Engineer: The target is indole-3-glycerol-phosphate synthase from Campylobacter: MKILGDELIKFEPLYLCKSEDEISSSRQNLFKFDRNFIKRALEVGASFSVFVTNANEAIIANAAGAKFIIADIDIAKDLAKIAESYLFDALIAVLIKDESELAQLAKFNIDAAILPNAIKE

The starting antibody Fv, numbered sequentially along each chain, is: VH: QVQLVQSGAEVKKPGSSVKVSCKASGGDFDFSIISWVRQAPGQGLEYLGEVIIFFDKVNYNKKFKGRVTITADKSTSTAYMELSSLRSEDTAVYYCARRPLMNFSPDTSEEYWGQGTMVTVSS VL: DVVMTQSPLSLPVTLGQPASISCRSSQSLVDINGYTQLNWFQQRPGQSPRRLIYKASRRASGVPDRFSGSGSGTDFTLKISRVEAEDVGVYYCMQDLQIPHTFGQGTKLEIK

Backbone model:
Amino acid sequence: MKILGDELIKFEPLYLCKSEDEISSSRQNLFKFDRNFIKRALEVGASFSVFVTNANEAIIANAAGAKFIIADIDIAKDLAKIAESYLFDALIAVLIKDESELAQLAKFNIDAAILPNAIKE
Amino acid sequence: QVQLVQSGAEVKKPGSSVKVSCKASGGDFDFSIISWVRQAPGQGLEYLGEVIIFFDKVNYNKKFKGRVTITADKSTSTAYMELSSLRSEDTAVYYCARRPLMNFSPDTSEEYWGQGTMVTVSS
Amino acid sequence: DVVMTQSPLSLPVTLGQPASISCRSSQSLVDINGYTQLNWFQQRPGQSPRRLIYKASRRASGVPDRFSGSGSGTDFTLKISRVEAEDVGVYYCMQDLQIPHTFGQGTKLEIK
Repeated sequence: MKILGDELIKFEPLYLCKSEDEISSSRQNLFKFDRNFIKRALEVGASFSVFVTNANEAIIANAAGAKFIIADIDIAKDLAKIAESYLFDALIAVLIKDESELAQLAKFNIDAAILPNAIKE
Repeated sequence: QVQLVQSGAEVKKPGSSVKVSCKASGGDFDFSIISWVRQAPGQGLEYLGEVIIFFDKVNYNKKFKGRVTITADKSTSTAYMELSSLRSEDTAVYYCARRPLMNFSPDTSEEYWGQGTMVTVSS
Repeated sequence: DVVMTQSPLSLPVTLGQPASISCRSSQSLVDINGYTQLNWFQQRPGQSPRRLIYKASRRASGVPDRFSGSGSGTDFTLKISRVEAEDVGVYYCMQDLQIPHTFGQGTKLEIK
């Protein structure tokens, strides 16, 4: 399991983009699933990660080359099974509040845990 | 132990505006969804809209789209709801409610409600 | 908008007896992930609302196990296995599948 935002572990920050103009090829971009944001990231050759609310979005995001696919824990459990079956390159991730939640994620084959400290504006 | 404290009761004239505040303490404000719900005297609950703090995204009930403005200030952990062009039928208790953007535990709801703000619209 | 219809609107119950409240939605509340986006709220006299049930059947934290939710699609039921004096109040179903979120009319539960 990858862990982003822990003091003991090196990580690449995820930069929240609220508009297409904020998407930058110099850093890991983070945004809610949006076809125009993804298209913009591809046009400029930017790395990106996405929040998704369903499997169709996750499948599209993985096919488009997302690094992290982030979902609510209920959805992420199902996505982890899909990602294993279809051999996703993208990592299925869950946003967690603190390290006390890590053991539960390990039980569900979740690829990554993201702490608030990993996300920048 | 999240707490939501709303601004005090207001008496307004028709045609004016009201801005209700909802200050959060405890919890992580940035990872919150703050919803606004109102209740006219003796009536049921009505959803006005919500702000998803993390994405700076506001969802409005289209019934109020032209009159309701929902905002948040991360530096003060405070959400606001402004209702313009007030009418007598806008007389209600206005509630804010907070829920987390993500819910890790499948058997818990981390929802907290403010105490309510009475807004009275009268001539 | 999704219309939520509750019955009964008034529910007098003898202390210690079961209570049942029905809610019907104008369309299916099942989301693309297969979860049912139906909630139950309790509002005690003079208090703010409190979520009791989410995703049709999951109890919120601190909610006694005498409360249970069931149903899927468009027909839902909140049950209280043994009504206690503290259960007096108004109960609302609510859908959060679509914006705007919409509530039922409410069911006032009273002790006979």

Analyst: Every structure and binding effect here is computed, not measured.

Engineer: Is the heavy-chain F31M mutant, in CDR-H1, predicted to be the better binder?

Analyst: No, it is predicted worse, so the start remains the incumbent. Phe31 rests against target Leu95, Pro116 and Ile119, while the methionine mutant cannot be placed reliably. That nonpolar patch may prefer a broad, rigid ring.

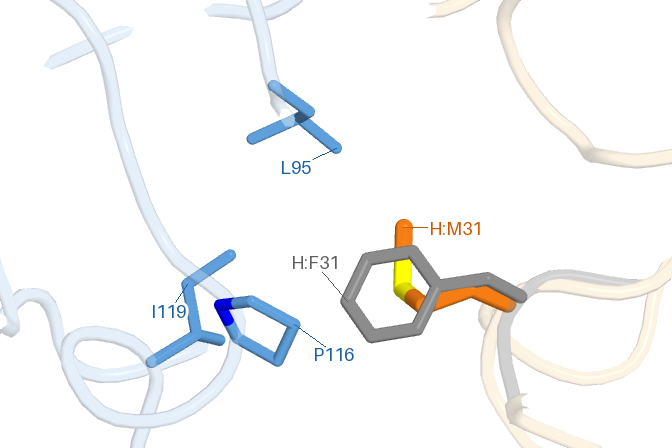
Heavy-chain F31M, with the old side chain gray, the new one orange, and target Leu95, Pro116 and Ile119 blue. The close-ups each come from a single predicted structure, whose polar contacts are dashed; the text counts only contacts that most of the models share.

Engineer: Does light-chain Y35F, in CDR-L1, improve the fit to the target?

Analyst: Yes, predicted binding improves, and the replacement is kept. Both rings lie against target Asp74, so the contacts do not explain why losing the hydroxyl helps.

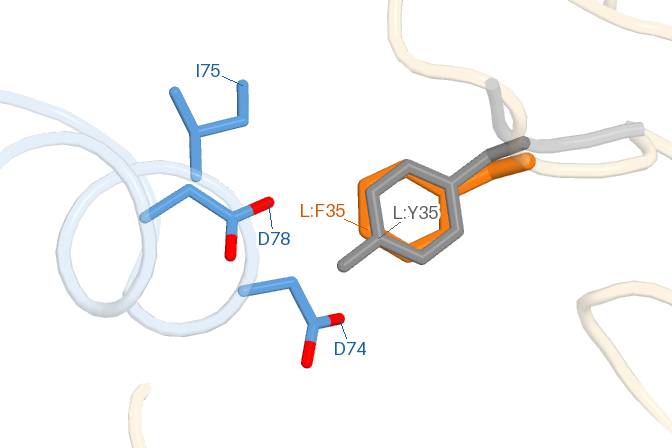
Light-chain Y35F with target Asp74, Ile75 and Asp78.

Engineer: Does heavy-chain M102I, in CDR-H3, outperform that new incumbent?

Analyst: No, it is predicted to underperform badly. Met102 nestles among target Phe51, Ile70, Ala71, Asp72 and Leu95, and isoleucine yields no dependable binding arrangement. Its shorter, branched shape probably fits poorly where flexible methionine reaches in.

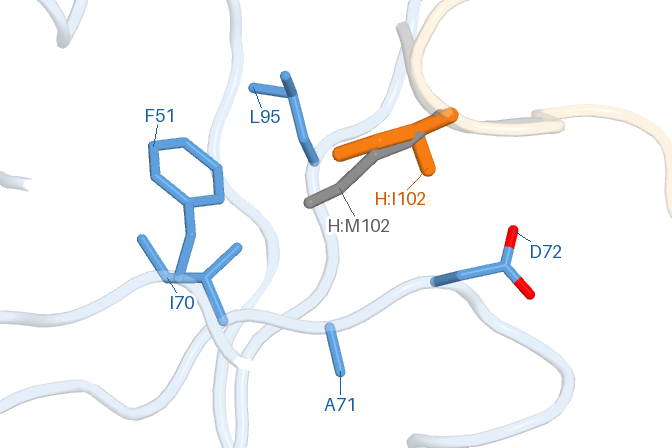
Heavy-chain M102I with target Phe51, Ile70, Ala71, Asp72 and Leu95.

Engineer: Does light-chain N33Y, in CDR-L1, strengthen or weaken the complex?

Analyst: It weakens the modelled complex greatly. Asn33 hydrogen-bonds to the backbone of target Thr53 and touches target Asn54 and Ile75. The mutant's placement is uncertain, but tyrosine may be too bulky here.

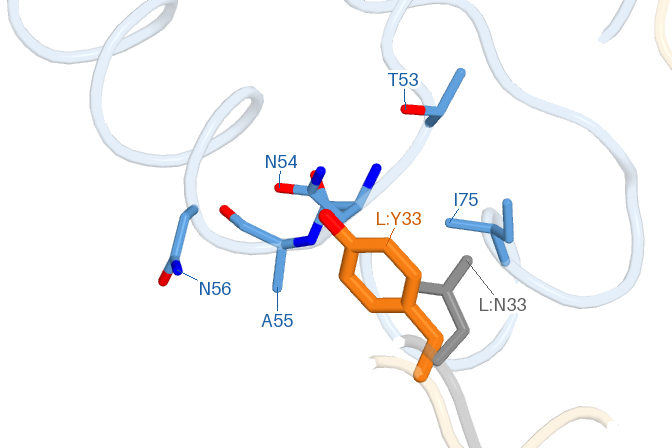
Light-chain N33Y, laid onto the incumbent's pose, with target Thr53, Asn54 and Ile75.

Engineer: Suppose someone swaps in heavy-chain D30R, in CDR-H1. Is that an upgrade?

Analyst: Yes, a large predicted upgrade, and it becomes the incumbent. Asp30 has no lasting target contact, whereas Arg30 hydrogen-bonds to the backbone of target Pro116 and Ile119. Arginine's reach and hydrogen-bond donors likely make the difference. Elsewhere, heavy-chain Ser105 gains a hydrogen bond to target Gln104.

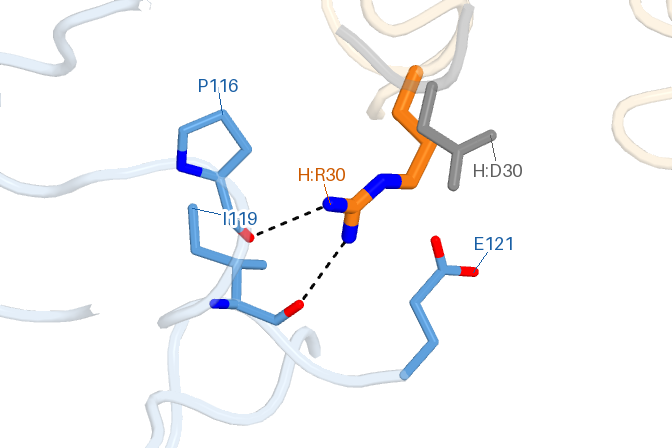
Heavy-chain D30R with target Pro116, Ile119 and Glu121.

Engineer: True or false: light-chain I32V, in CDR-L1, changes binding very little.

Analyst: True, by prediction, so the incumbent stays. Ile32 leans on target Asn54, which the shorter valine only grazes. That contact seems to contribute little.

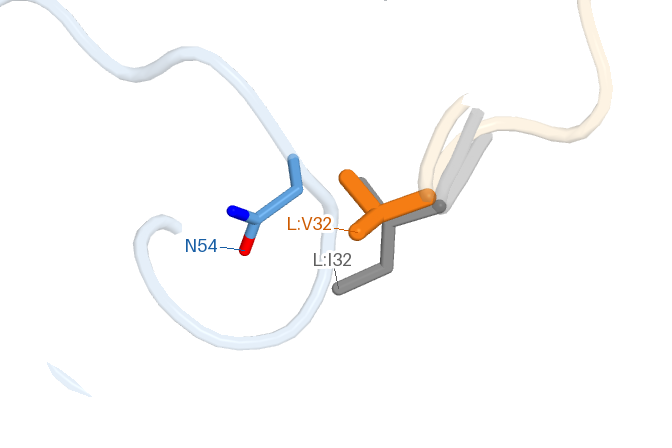
Light-chain I32V with target Asn54.

Engineer: Is heavy-chain S105Y, in CDR-H3, predicted to bind better?

Analyst: No, it is predicted comparable, and serine stays. A hydrogen bond to target Gln104 gives way to ring contact with target Ile73, plausibly an even trade.

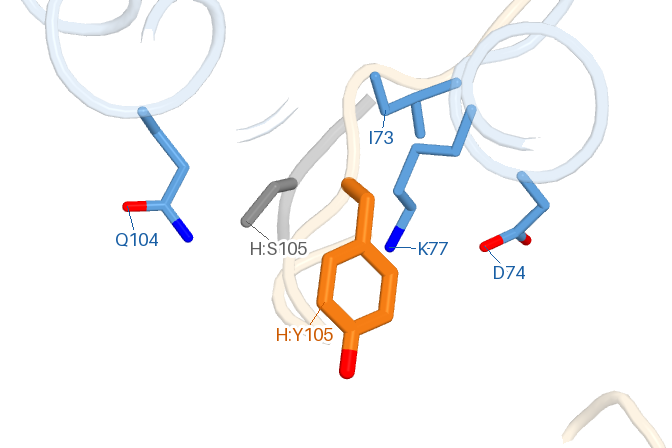
Heavy-chain S105Y with target Ile73, Asp74, Lys77 and Gln104.

Engineer: Does light-chain N33S improve complementarity?

Analyst: No, predicted binding is essentially unchanged, and asparagine stays. Serine loses the hydrogen bond and only brushes target Thr53, Asn54 and Ile75. Those contacts appear dispensable, which suggests that tyrosine's problem here is its size.

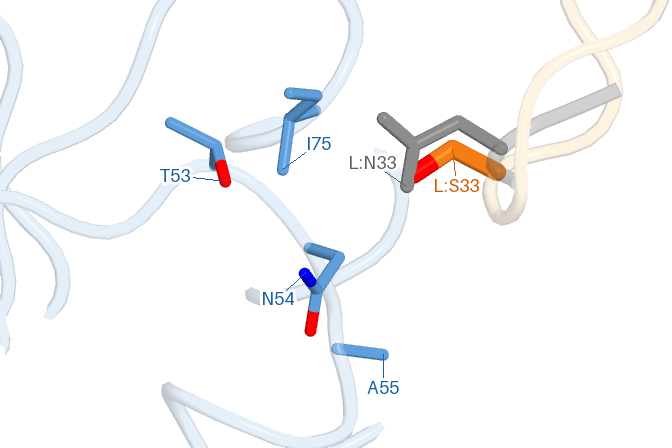
Light-chain N33S with target Thr53, Asn54, Ala55 and Ile75.

Engineer: Is it fair to say that heavy-chain F54R, in CDR-H2, outperforms the incumbent?

Analyst: No, its computed binding is far worse. Phe54 sits against target Leu16, Phe51 and Ile119, and the arginine mutant finds no convincing position. Burying a charge among those oily side chains is probably costly.

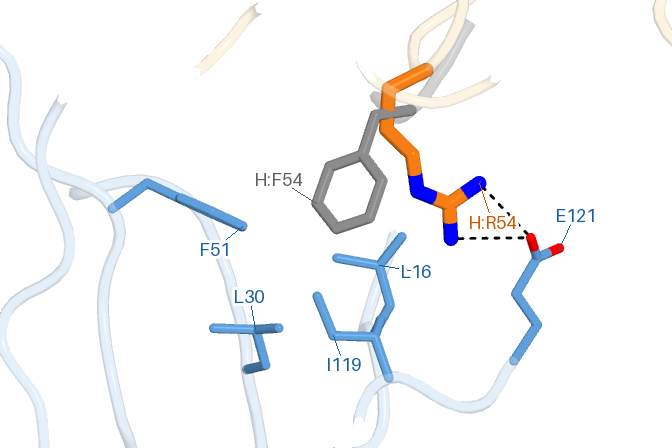
Heavy-chain F54R with target Leu16, Phe51 and Ile119.

Engineer: Does heavy-chain S105D strengthen or weaken the complex?

Analyst: Neither, in the predictions, so it is not kept. Aspartate retains serine's hydrogen bond to target Gln104 and also presses against that residue. Heavy-chain Pro106 gains contact with target Phe108 while heavy-chain Phe104 loses target Ile96, changes that may cancel.

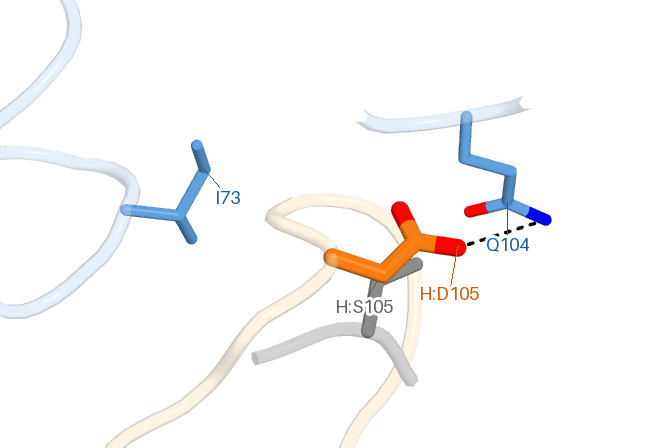
Heavy-chain S105D with target Ile73 and Gln104.

Engineer: Suppose heavy-chain F104S goes into CDR-H3. Is that an upgrade?

Analyst: Yes, a predicted upgrade, and it carries forward. Phe104 contacts target Ile96, Glu101 and Leu105. Serine gives up the leucine, keeps the isoleucine and hydrogen-bonds to the glutamate, whose carboxylate likely prefers a hydroxyl to a nonpolar ring. Heavy-chain Pro106 also picks up target Phe108.

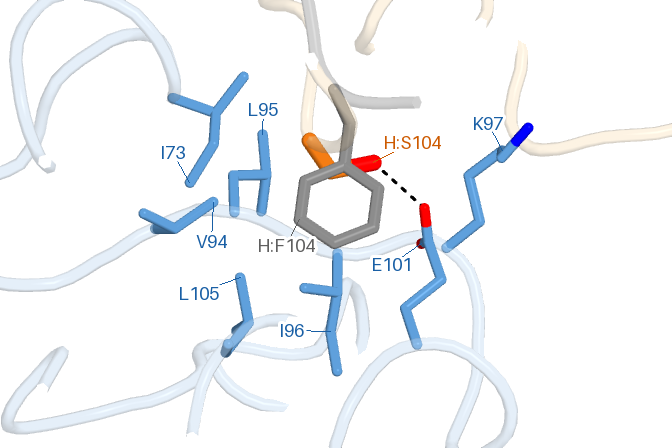
Heavy-chain F104S with target Ile96, Glu101 and Leu105.

Engineer: True or false: heavy-chain K57E, in CDR-H2, makes little difference to binding.

Analyst: False; predicted binding improves, giving a new incumbent. Lys57 only skims target Lys32, a like charge, whereas glutamate forms a salt bridge with it, the likely source of the gain. Heavy-chain Phe55 also gains contact with target Leu16, and heavy-chain Met102 with target Leu95.

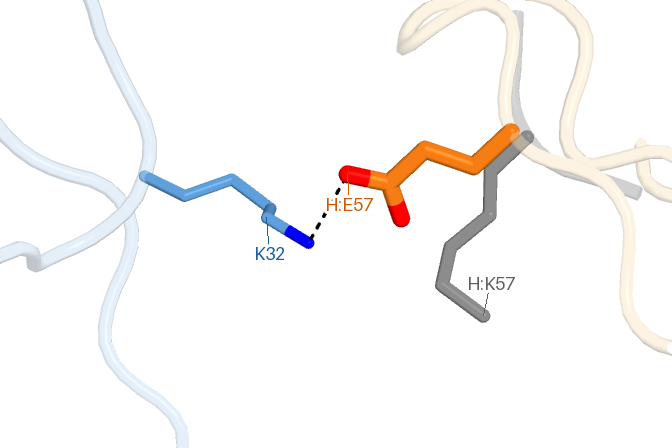
Heavy-chain K57E with target Lys32.

Engineer: Is the light-chain H101Y mutant, in CDR-L3, predicted to be the better binder?

Analyst: No, it is predicted comparable, and histidine stays. Neither side chain steadily engages the target. Light-chain Ile32 loses touch with target Asn54 at no evident cost.

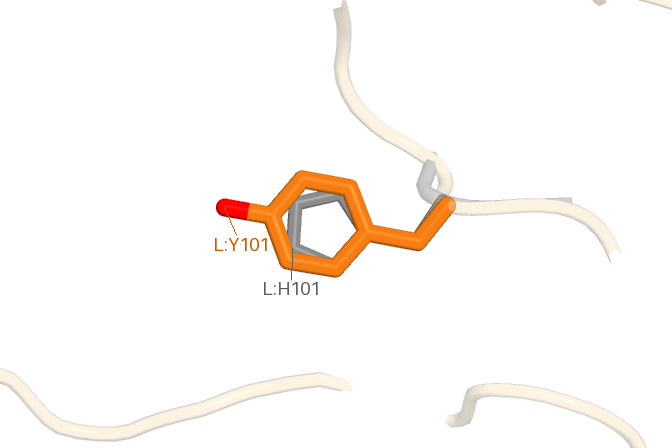
Light-chain H101Y, with no target residue close enough to draw.

Engineer: Does heavy-chain S104I improve complementarity at the interface?

Analyst: No, predicted binding worsens, so serine remains. Isoleucine touches target Ile96 and Glu101 but cannot make serine's hydrogen bond, and a new contact between heavy-chain Met102 and target Ile70 does not compensate. With phenylalanine also trailing serine, this position seems to favor something small and polar.

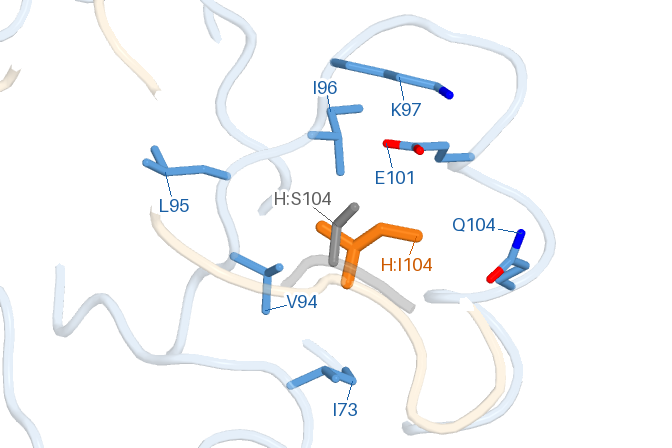
Heavy-chain S104I with target Ile96 and Glu101.

Engineer: Does light-chain R58N, in CDR-L2, outperform the incumbent?

Analyst: No, predicted performance is on par, and arginine stays. Its salt bridge to target Asp74 disappears, and asparagine makes no stable contact. Meanwhile heavy-chain Glu110 meets target Lys97, and heavy-chain Met102 trades target Leu95 for Ile70. The bridge may be expendable because light-chain Lys55 pairs with the same aspartate.

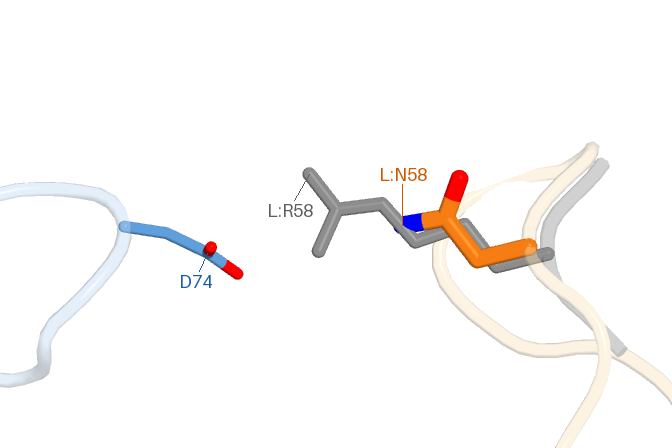
Light-chain R58N with target Asp74.

Engineer: Does heavy-chain R30S strengthen or weaken the complex?

Analyst: It weakens the predicted complex and is dropped. In the incumbent, Arg30 hydrogen-bonds to the backbone of target Pro116 and Ile119 and forms a salt bridge with target Glu121. Serine holds none of these, presumably being too short, like aspartate.

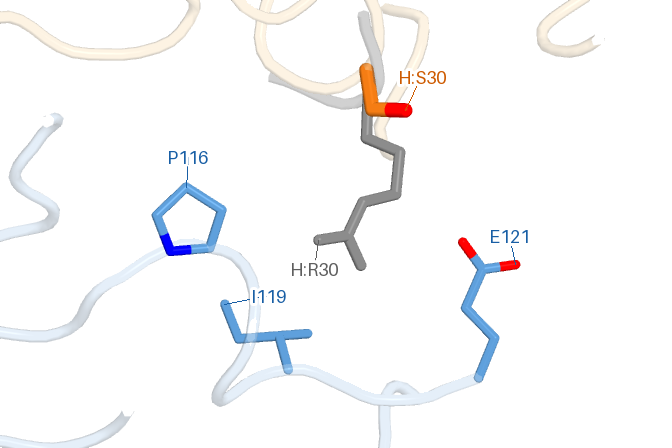
Heavy-chain R30S with target Pro116, Ile119 and Glu121.

Engineer: Which design ranks best overall?

Analyst: The one combining heavy-chain D30R+K57E+F104S with light-chain Y35F. It is predicted to bind far better than the start, with a confidently modelled interface. Its sequence is: VH: QVQLVQSGAEVKKPGSSVKVSCKASGGDFRFSIISWVRQAPGQGLEYLGEVIIFFDEVNYNKKFKGRVTITADKSTSTAYMELSSLRSEDTAVYYCARRPLMNSSPDTSEEYWGQGTMVTVSS VL: DVVMTQSPLSLPVTLGQPASISCRSSQSLVDINGFTQLNWFQQRPGQSPRRLIYKASRRASGVPDRFSGSGSGTDFTLKISRVEAEDVGVYYCMQDLQIPHTFGQGTKLEIK

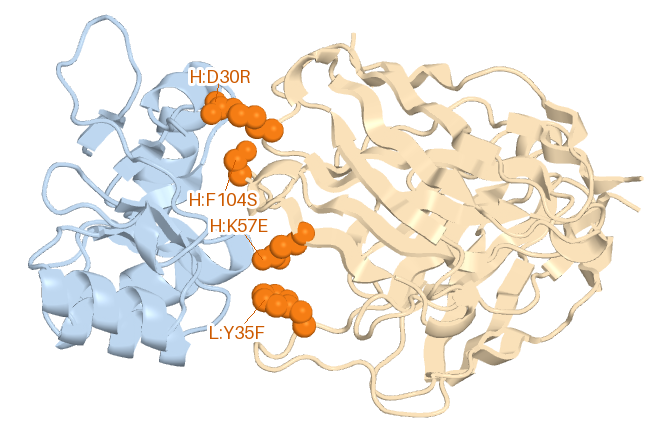
The final complex, with the target pale blue, the binder pale orange and side chains that differ from the start as orange spheres.

Engineer: What does this target want from a binder?

Analyst: The predictions favor a hydrophobic heavy-chain core, with Phe31, Phe54 and unbranched Met102 covering the surface around target Phe51, Leu95 and Ile119. Around it they favor matched polar partners on the heavy chain: a long, positive donor at 30 for the target's backbone and Glu121, an acid at 57 for target Lys32, and a small hydroxyl side chain at 104 for target Glu101. At light-chain 35, phenylalanine ranks above tyrosine.

Heavy-chain 105 and light-chain 32, 58 and 101 tolerate the replacements tried. The largest predicted penalties come from isoleucine at heavy-chain 102, arginine at heavy-chain 54 and tyrosine at light-chain 33, suggesting that branching, buried charge and bulk, respectively, are what to avoid at those sites.